# Design review: a minibinder against a bacterial NlpC/P60 family protein

Target sequence: MVGRSWLLGHADCWSLIRDYYRQEHGIALNDYSVEHEWWIDGKTRLYDDHWYEEGFREYQGPMRVGDMIMMQVSAPVTNHAGVYLGDGMMLHHLFGQLSQRYPYSGYFQERTVRVVRRKELL

Starting binder, 66 residues: MTDVELYRIANRAFVGYTTAWRNGDLNALDKFKAFYEEQEKKHGFSEKVRIFYEDLFKLFKHLMAN

This is the structural model for those sequences.
């Protein structure tokens, strides 16, 4: 799940999410063809338009391991996502960085649009 | 030059300078700020482009602290 190279634009972060759900839950998510920096002009809405049809749902209560965190990071639309790993940590891949466990705190919490859970895990 | 074209320039520069920082350039954020100033002087930024850069500076600082 780690070490994928990418030009800046967050395209590879969906690949990490797909790998997580396949490996940990046996759930196949769709692969989307998008251009580099697909989010930059606000017209392509990859995360915002597809989370529900992929099988993610809103829920009540605290975050749980395996929840998907949808974020806006220097973008006019949701362009980034991570998976909550518990204990204030998330799995994510940010442009220019390697995939990693990273603190889900301050900056990313402030830019969170939505946190969603697999319908299979409700 | 359109705001979107300026966003792309900013985004590409951000990646370059964060990569330089990761590879040991302790002055990378200051260099990115200097790049911002040069670009603003050259193109004259809208409020949206200034806000875009401000958020990139915040992200850069966050990455440096963590």
């Amino acid at each position: 799940m780690v070490g994928r190279s990418w030009l800046l634009g967050h395209a590879d972060c969906w690949s990490l999410i797909r790998d997580y759900y396949r490996q940990e839950h046996g759930i196949a998510l769709n692969d989307y063809s998008v251009e580099h920096e697909w989010w930059i002009d606000g017209k392509t809405r990859l995360y915002d338009d597809h989370w529900y049809e992929e099988g993610f749902r809103e829920y009540q209560g605290p975050m749980r391991v395996g929840d998907m965190i949808m974020m806006q990071v220097s973008a006019p639309v949701t362009n980034h996502a991570g998976v909550y790993l518990g204990d204030g940590m998330m799995l994510h891949h940010l442009f220019g960085q390697l995939s990693q466990r990273y603190p889900y705190s301050g900056y990313f919490q402030e830019r969170t649009v939505r946190v969603v859970r697999r319908k299979e895990l409700l | 030059m359109t705001d979107v074209e300026l966003y792309r320039i900013a985004n590409r520069a951000f990646v370059g300078y964060t990569t330089a920082w990761r590879n040991g350039d302790l002055n990378a954020l200051d260099k990115f700020k200097a790049f911002y100033e040069e670009q603003e002087k050259k193109h004259g930024f809208s409020e949206k482009v200034r806000i875009f850069y401000e958020d990139l500076f915040k992200l850069f600082k966050h990455l440096m602290a963590n």

The binder met the site with two helices. Helix 1 lay against target W39, I40 and F95 and the acidic E37 and D41. Helix 3 ran from target S74 and R111 across a largely aromatic patch formed by L94, Y102, Y107 and F108. All structures and outcomes described here were computed, and none was checked by experiment.

Each step made one or more swaps in the incumbent, the best binder up to that point.

## The acidic edge and the aromatic patch

Step 1, R12→E/L63→K, was predicted to impair binding. Binder R12 had formed a salt bridge with target E37, and binder L63 had rested against target L94 and Y102. The variant could not be placed reliably. Either an acid facing an acid or a charge on a hydrophobic patch could have been responsible, and neither swap was kept.

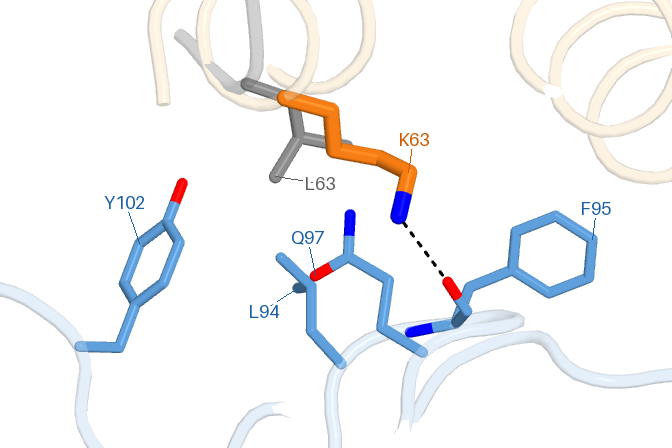
L63→K near target L94, F95 and Y102, with the old side chain in gray, the new one in orange and target residues in blue. In every panel, a dashed line is a polar contact in that particular model; some don't hold up in repeat predictions, and the text doesn't count them.

Step 2, Y7→R, left predicted binding about the same. Like the tyrosine, this helix 1 arginine leaned on target I40, and it added a hydrogen bond to that residue's backbone. The extra bond brought no evident benefit, so Y7 stayed.

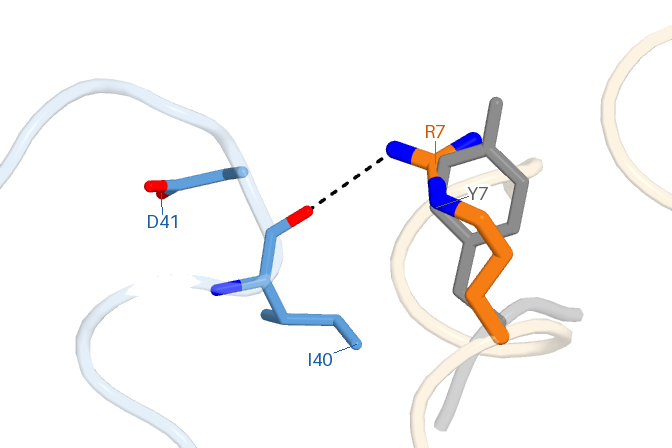
Y7→R beside target I40 and D41.

In step 3, R8→E/R12→Y was predicted to impair binding. Both helix 1 arginines had paired with target E37, and R8 had also touched target I40. No dependable binding mode emerged, and the starting design stood. Removing both positive partners of E37 while adding a nearby acid was a plausible cause.

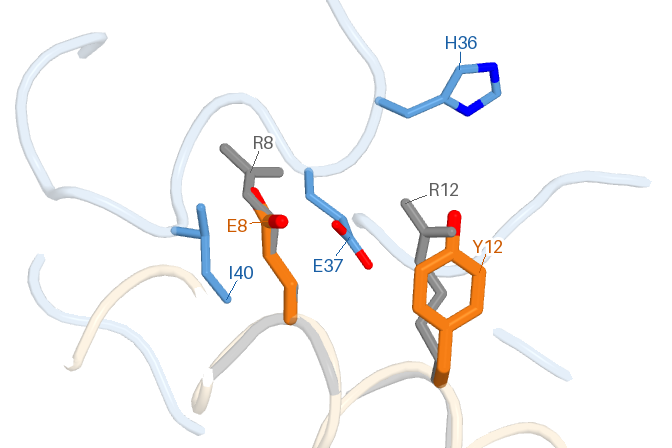
R8→E/R12→Y laid onto the earlier design's pose, with target H36, E37 and I40.

## Along helix 1 and across to helix 3

Step 4, R22→Q, was predicted to improve binding and gave a new incumbent. The arginine, far along helix 1, had only grazed target G96 and L98, whereas glutamine settled against target Q97 and L98. The shorter, neutral side chain may have fitted this loop more easily in this design.

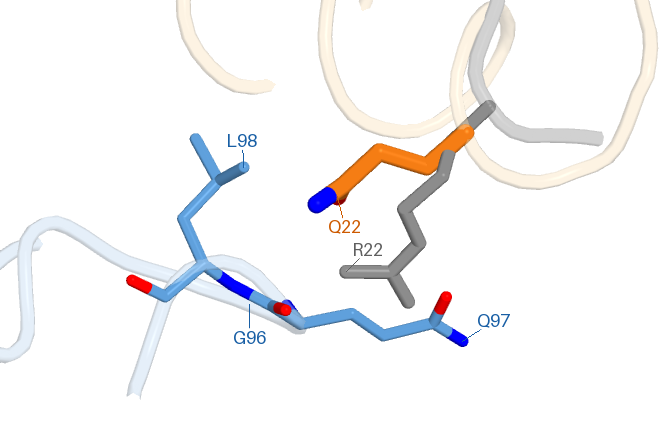
R22→Q beside target G96, Q97 and L98.

Step 5, V4→K/N11→Q, made no appreciable difference to predicted binding and was not kept. Binder position 4 moved from target D41 to I40. Position 11 exchanged a hydrogen bond to target E37 and contact with W39 for contacts with target L8 and F95. Binder V15 reached target G96, but binder R8, F52 and L56 each lost some packing, so gains and losses may have cancelled.

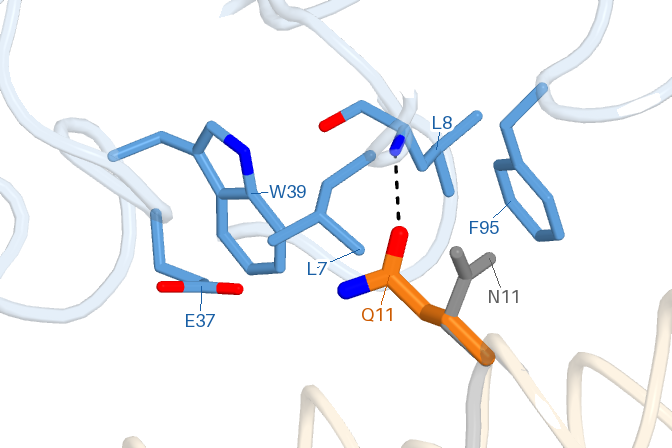
N11→Q, with the old binder laid onto the new pose, near target L8, E37, W39 and F95.

The helix 3 swaps of step 6, L56→N/K58→R/L63→I, were predicted to impair binding and were dropped. Binder L56 had touched target S74, K58 had lain on target Y107 near the like-charged R111, and L63 had met target L94, L98 and Y102. The variant's placement was uncertain. Lost hydrophobic surface, a bulkier cation or a β-branched residue in the helix could each have contributed.

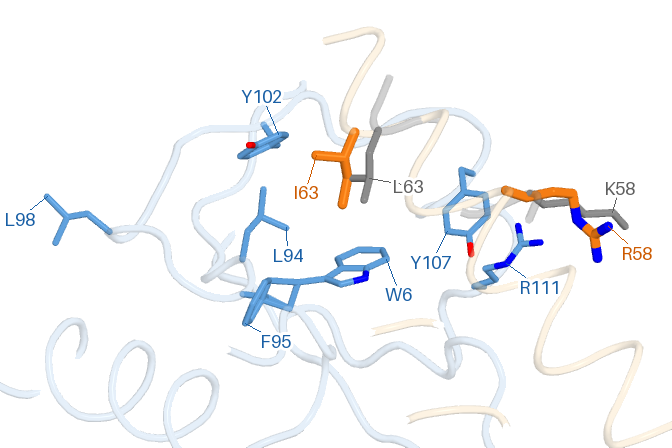
L63→I and K58→R with target L94, L98, Y102, Y107 and R111.

With V4→N in step 7, predicted binding was essentially unchanged. Asparagine kept the valine's contact with target D41 and also reached target I40, while binder F52 lost its own contact with I40. Position 4 appeared to tolerate a polar residue, but the incumbent retained valine.

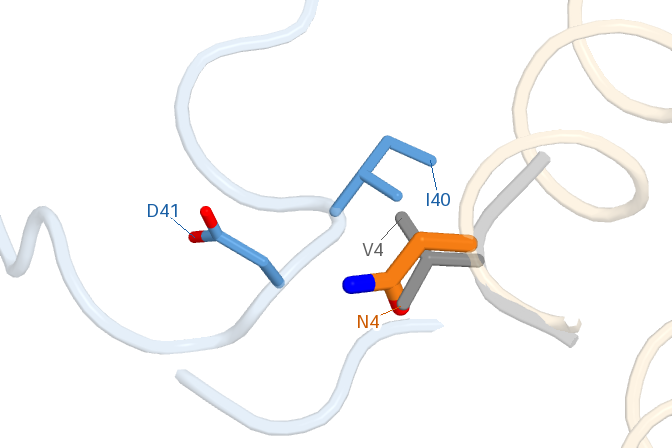
V4→N next to target I40 and D41.

## The S74 loop and the surface around F95

Step 8, H43→F/F52→I, was predicted to improve binding, and both swaps were carried forward. Position 43, on helix 2, had no consistent target contact before or after. Binder F52 had pressed against target I40 and S74, while isoleucine merely brushed S74. Meanwhile, binder Y7 gained hydrogen bonds to the backbone of target S74 and A75, plus contact with P76. The smaller residue at 52 may have made room for Y7, though neither swap was tried alone.

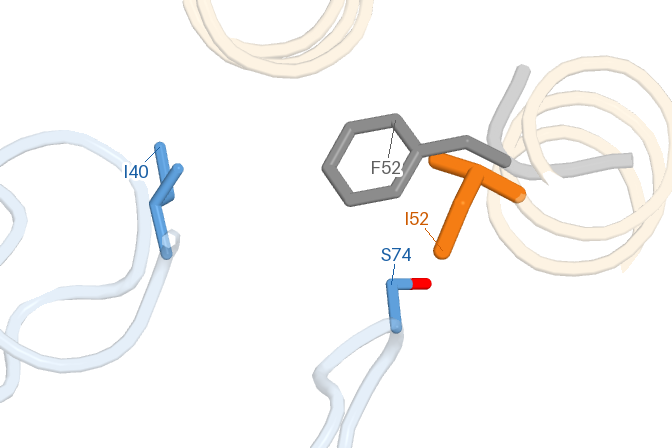
F52→I with target I40 and S74.

Step 9, L63→Y, was predicted to impair binding severely. In the incumbent, this leucine near the end of helix 3 sat against target L94 and F95. Tyrosine yielded no credible complex and was discarded. Because the swap stood alone, it suggested that this spot poorly accommodated a large ring with a polar tip.

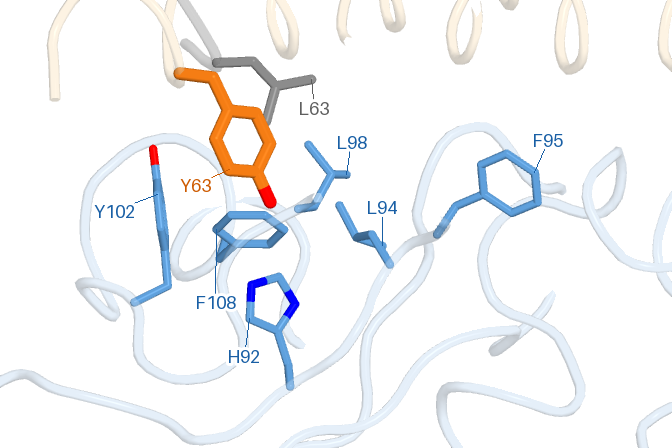
L63→Y among target L94, F95, L98, Y102 and F108.

In step 10, N11→L was predicted to improve binding greatly, and it entered the incumbent. By then the asparagine only skimmed target E37, W39 and I40, whereas leucine nestled against E37, W39 and F95. A nonpolar, helix-favoring side chain probably suited the two aromatic rings better than either amide tried here. Binder V15 also gained contact with target F95 and G96, and binder T18 a hydrogen bond to target Q97. In exchange, binder T18 and L63 left F95, and Y7 lost its bond to target A75.

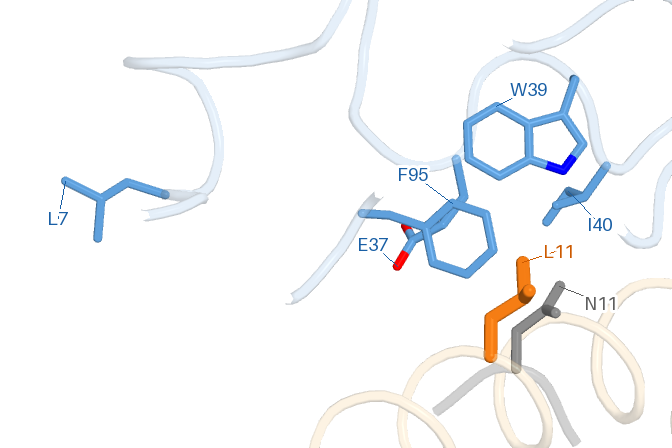
N11→L among target E37, W39, I40 and F95.

## Around Y107 and I40

Step 11, V4→L/L56→P/L59→F, was predicted to impair binding sharply and was set aside. Binder V4 had contacted target I40 and D41, L56 target S74 and F95, and L59 target L94, Y107 and F108. No trustworthy arrangement remained. Proline probably distorted helix 3, although crowding by the larger residues could not be excluded.

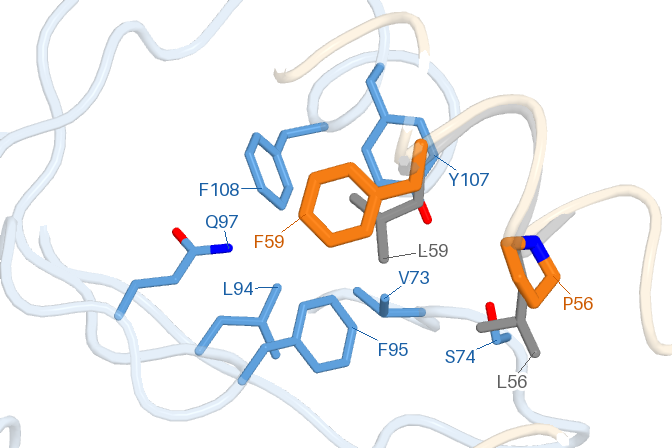
L59→F and L56→P with target S74, L94, F95, Y107 and F108.

For step 12, V15→A/D55→N/L59→Y, the prediction was strongly impaired binding. Binder D55 had formed hydrogen bonds to target S74 and Y107 and a salt bridge with R111. Asparagine removed that charge, alanine trimmed the side chain facing target F95 and G96, and tyrosine enlarged the one facing target L94, Y107 and F108. With no reliable complex to inspect, these effects could not be separated, and the incumbent stood.

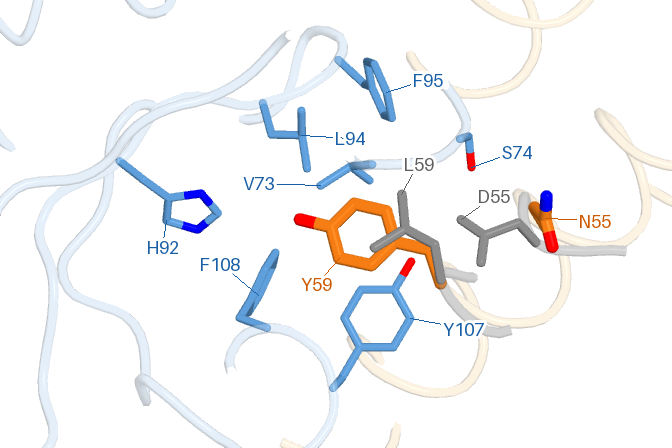
L59→Y and D55→N near target S74, L94, Y107 and F108.

Step 13, Y7→L/L56→Q/K58→E, was predicted to improve binding, and all three swaps were adopted. Binder L7 kept only the contact with target I40, giving up the tyrosine's interactions with target W39, S74 and P76. Position 56 traded packing against target S74 and F95 for a hydrogen bond from its own backbone to S74, and binder I52 closed in on target S74 and A75. Binder E58 still lay on target Y107, but without lysine's positive charge near target R111. Relief of that repulsion was a reasonable explanation, though no swap was isolated.

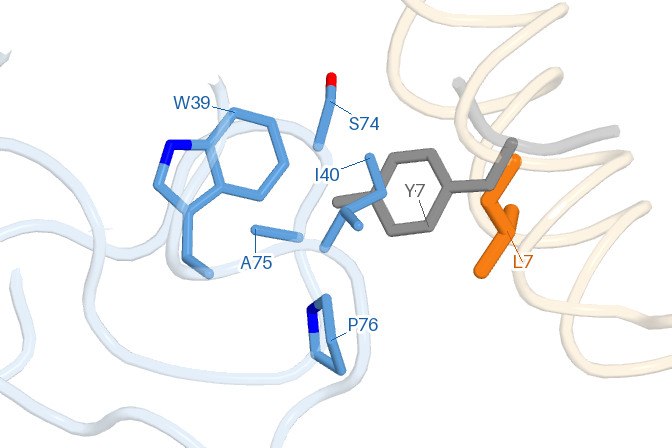
Y7→L with target W39, I40, S74 and P76.

## The polar cluster at S74 and the L94–Q97 loop

In step 14, V4→G/D55→F was predicted to impair binding heavily and was rejected. Binder V4 had touched target D41, while D55 had bonded to target S74, Y107 and R111. The variant found no convincing position. Phenylalanine could supply none of those polar bonds, making it the likelier cause, but glycine may also have loosened helix 1.

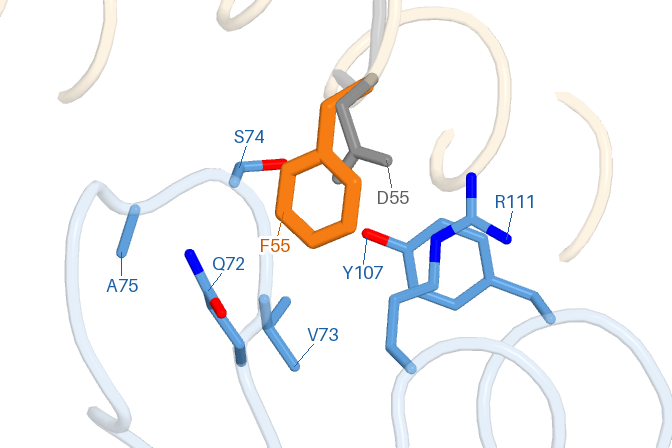
D55→F laid onto the earlier design's pose, with target S74, Y107 and R111.

Step 15, Q22→R, had little effect on predicted binding, so glutamine stayed. It now made only glancing contact with target G96 and Q97. The restored arginine formed a hydrogen bond to Q97, while binder Q56 lost its backbone bond to target S74. Glutamine's earlier advantage thus seemed to depend on the surrounding design.

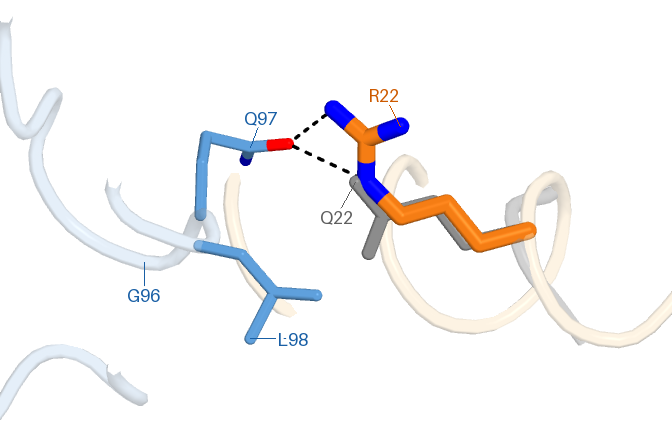
Q22→R beside target G96, Q97 and L98.

Step 16, L59→P, was predicted to impair binding drastically and was not kept. The leucine had fitted against target L94, Y107 and F108, and the proline variant could not be positioned with confidence. Lacking a backbone NH and leucine's reach, proline probably disrupted both helix 3 and its hydrophobic contact.

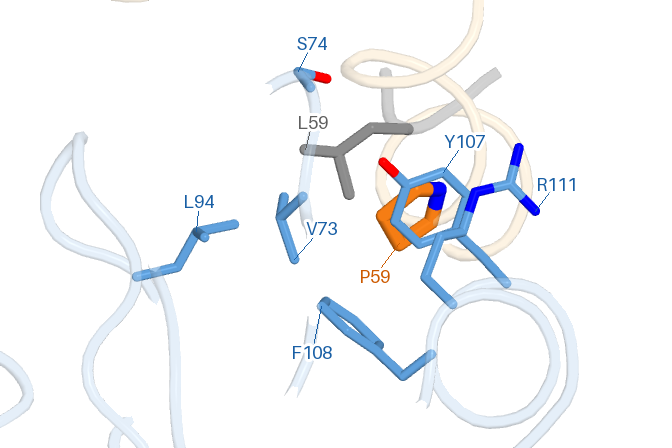
L59→P laid onto the earlier design's pose, with target L94, Y107 and F108.

## The whole interface

The best design was the incumbent from step 13, carrying Y7→L/N11→L/R22→Q/H43→F/F52→I/L56→Q/K58→E. Together, these swaps were predicted to improve binding greatly over the start, and the modelled interface was well defined.

Final binder: MTDVELLRIALRAFVGYTTAWQNGDLNALDKFKAFYEEQEKKFGFSEKVRIIYEDQFELFKHLMAN

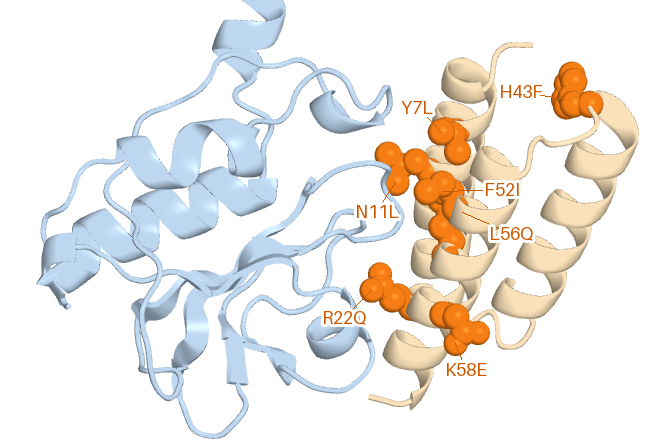
The final complex, with the target in pale blue, the binder in pale orange and side chains that differ from the start as orange spheres.

On helix 1, the predictions favored leucine at binder position 11 against target W39 and F95, the clearest single gain. Hydrophobic F14 and V15 on the binder also covered F95, and arginines at 8 and 12 paired with target E37. Positions 4, 7 and 22 accepted more varied chemistry.

On helix 3, they favored aspartate at 55 for target S74, Y107 and R111, and leucines at 59 and 63 on the aromatic patch, alongside binder H62, which was never varied. Binder I52, Q56 and E58, like F43 on helix 2, were supported only in combination. The predictions argued directly against proline at 59 and tyrosine at 63. From combined swaps, and so less firmly, they also discouraged proline at 56, aromatic rings at 59, and removing the charges at 8, 12 or 55.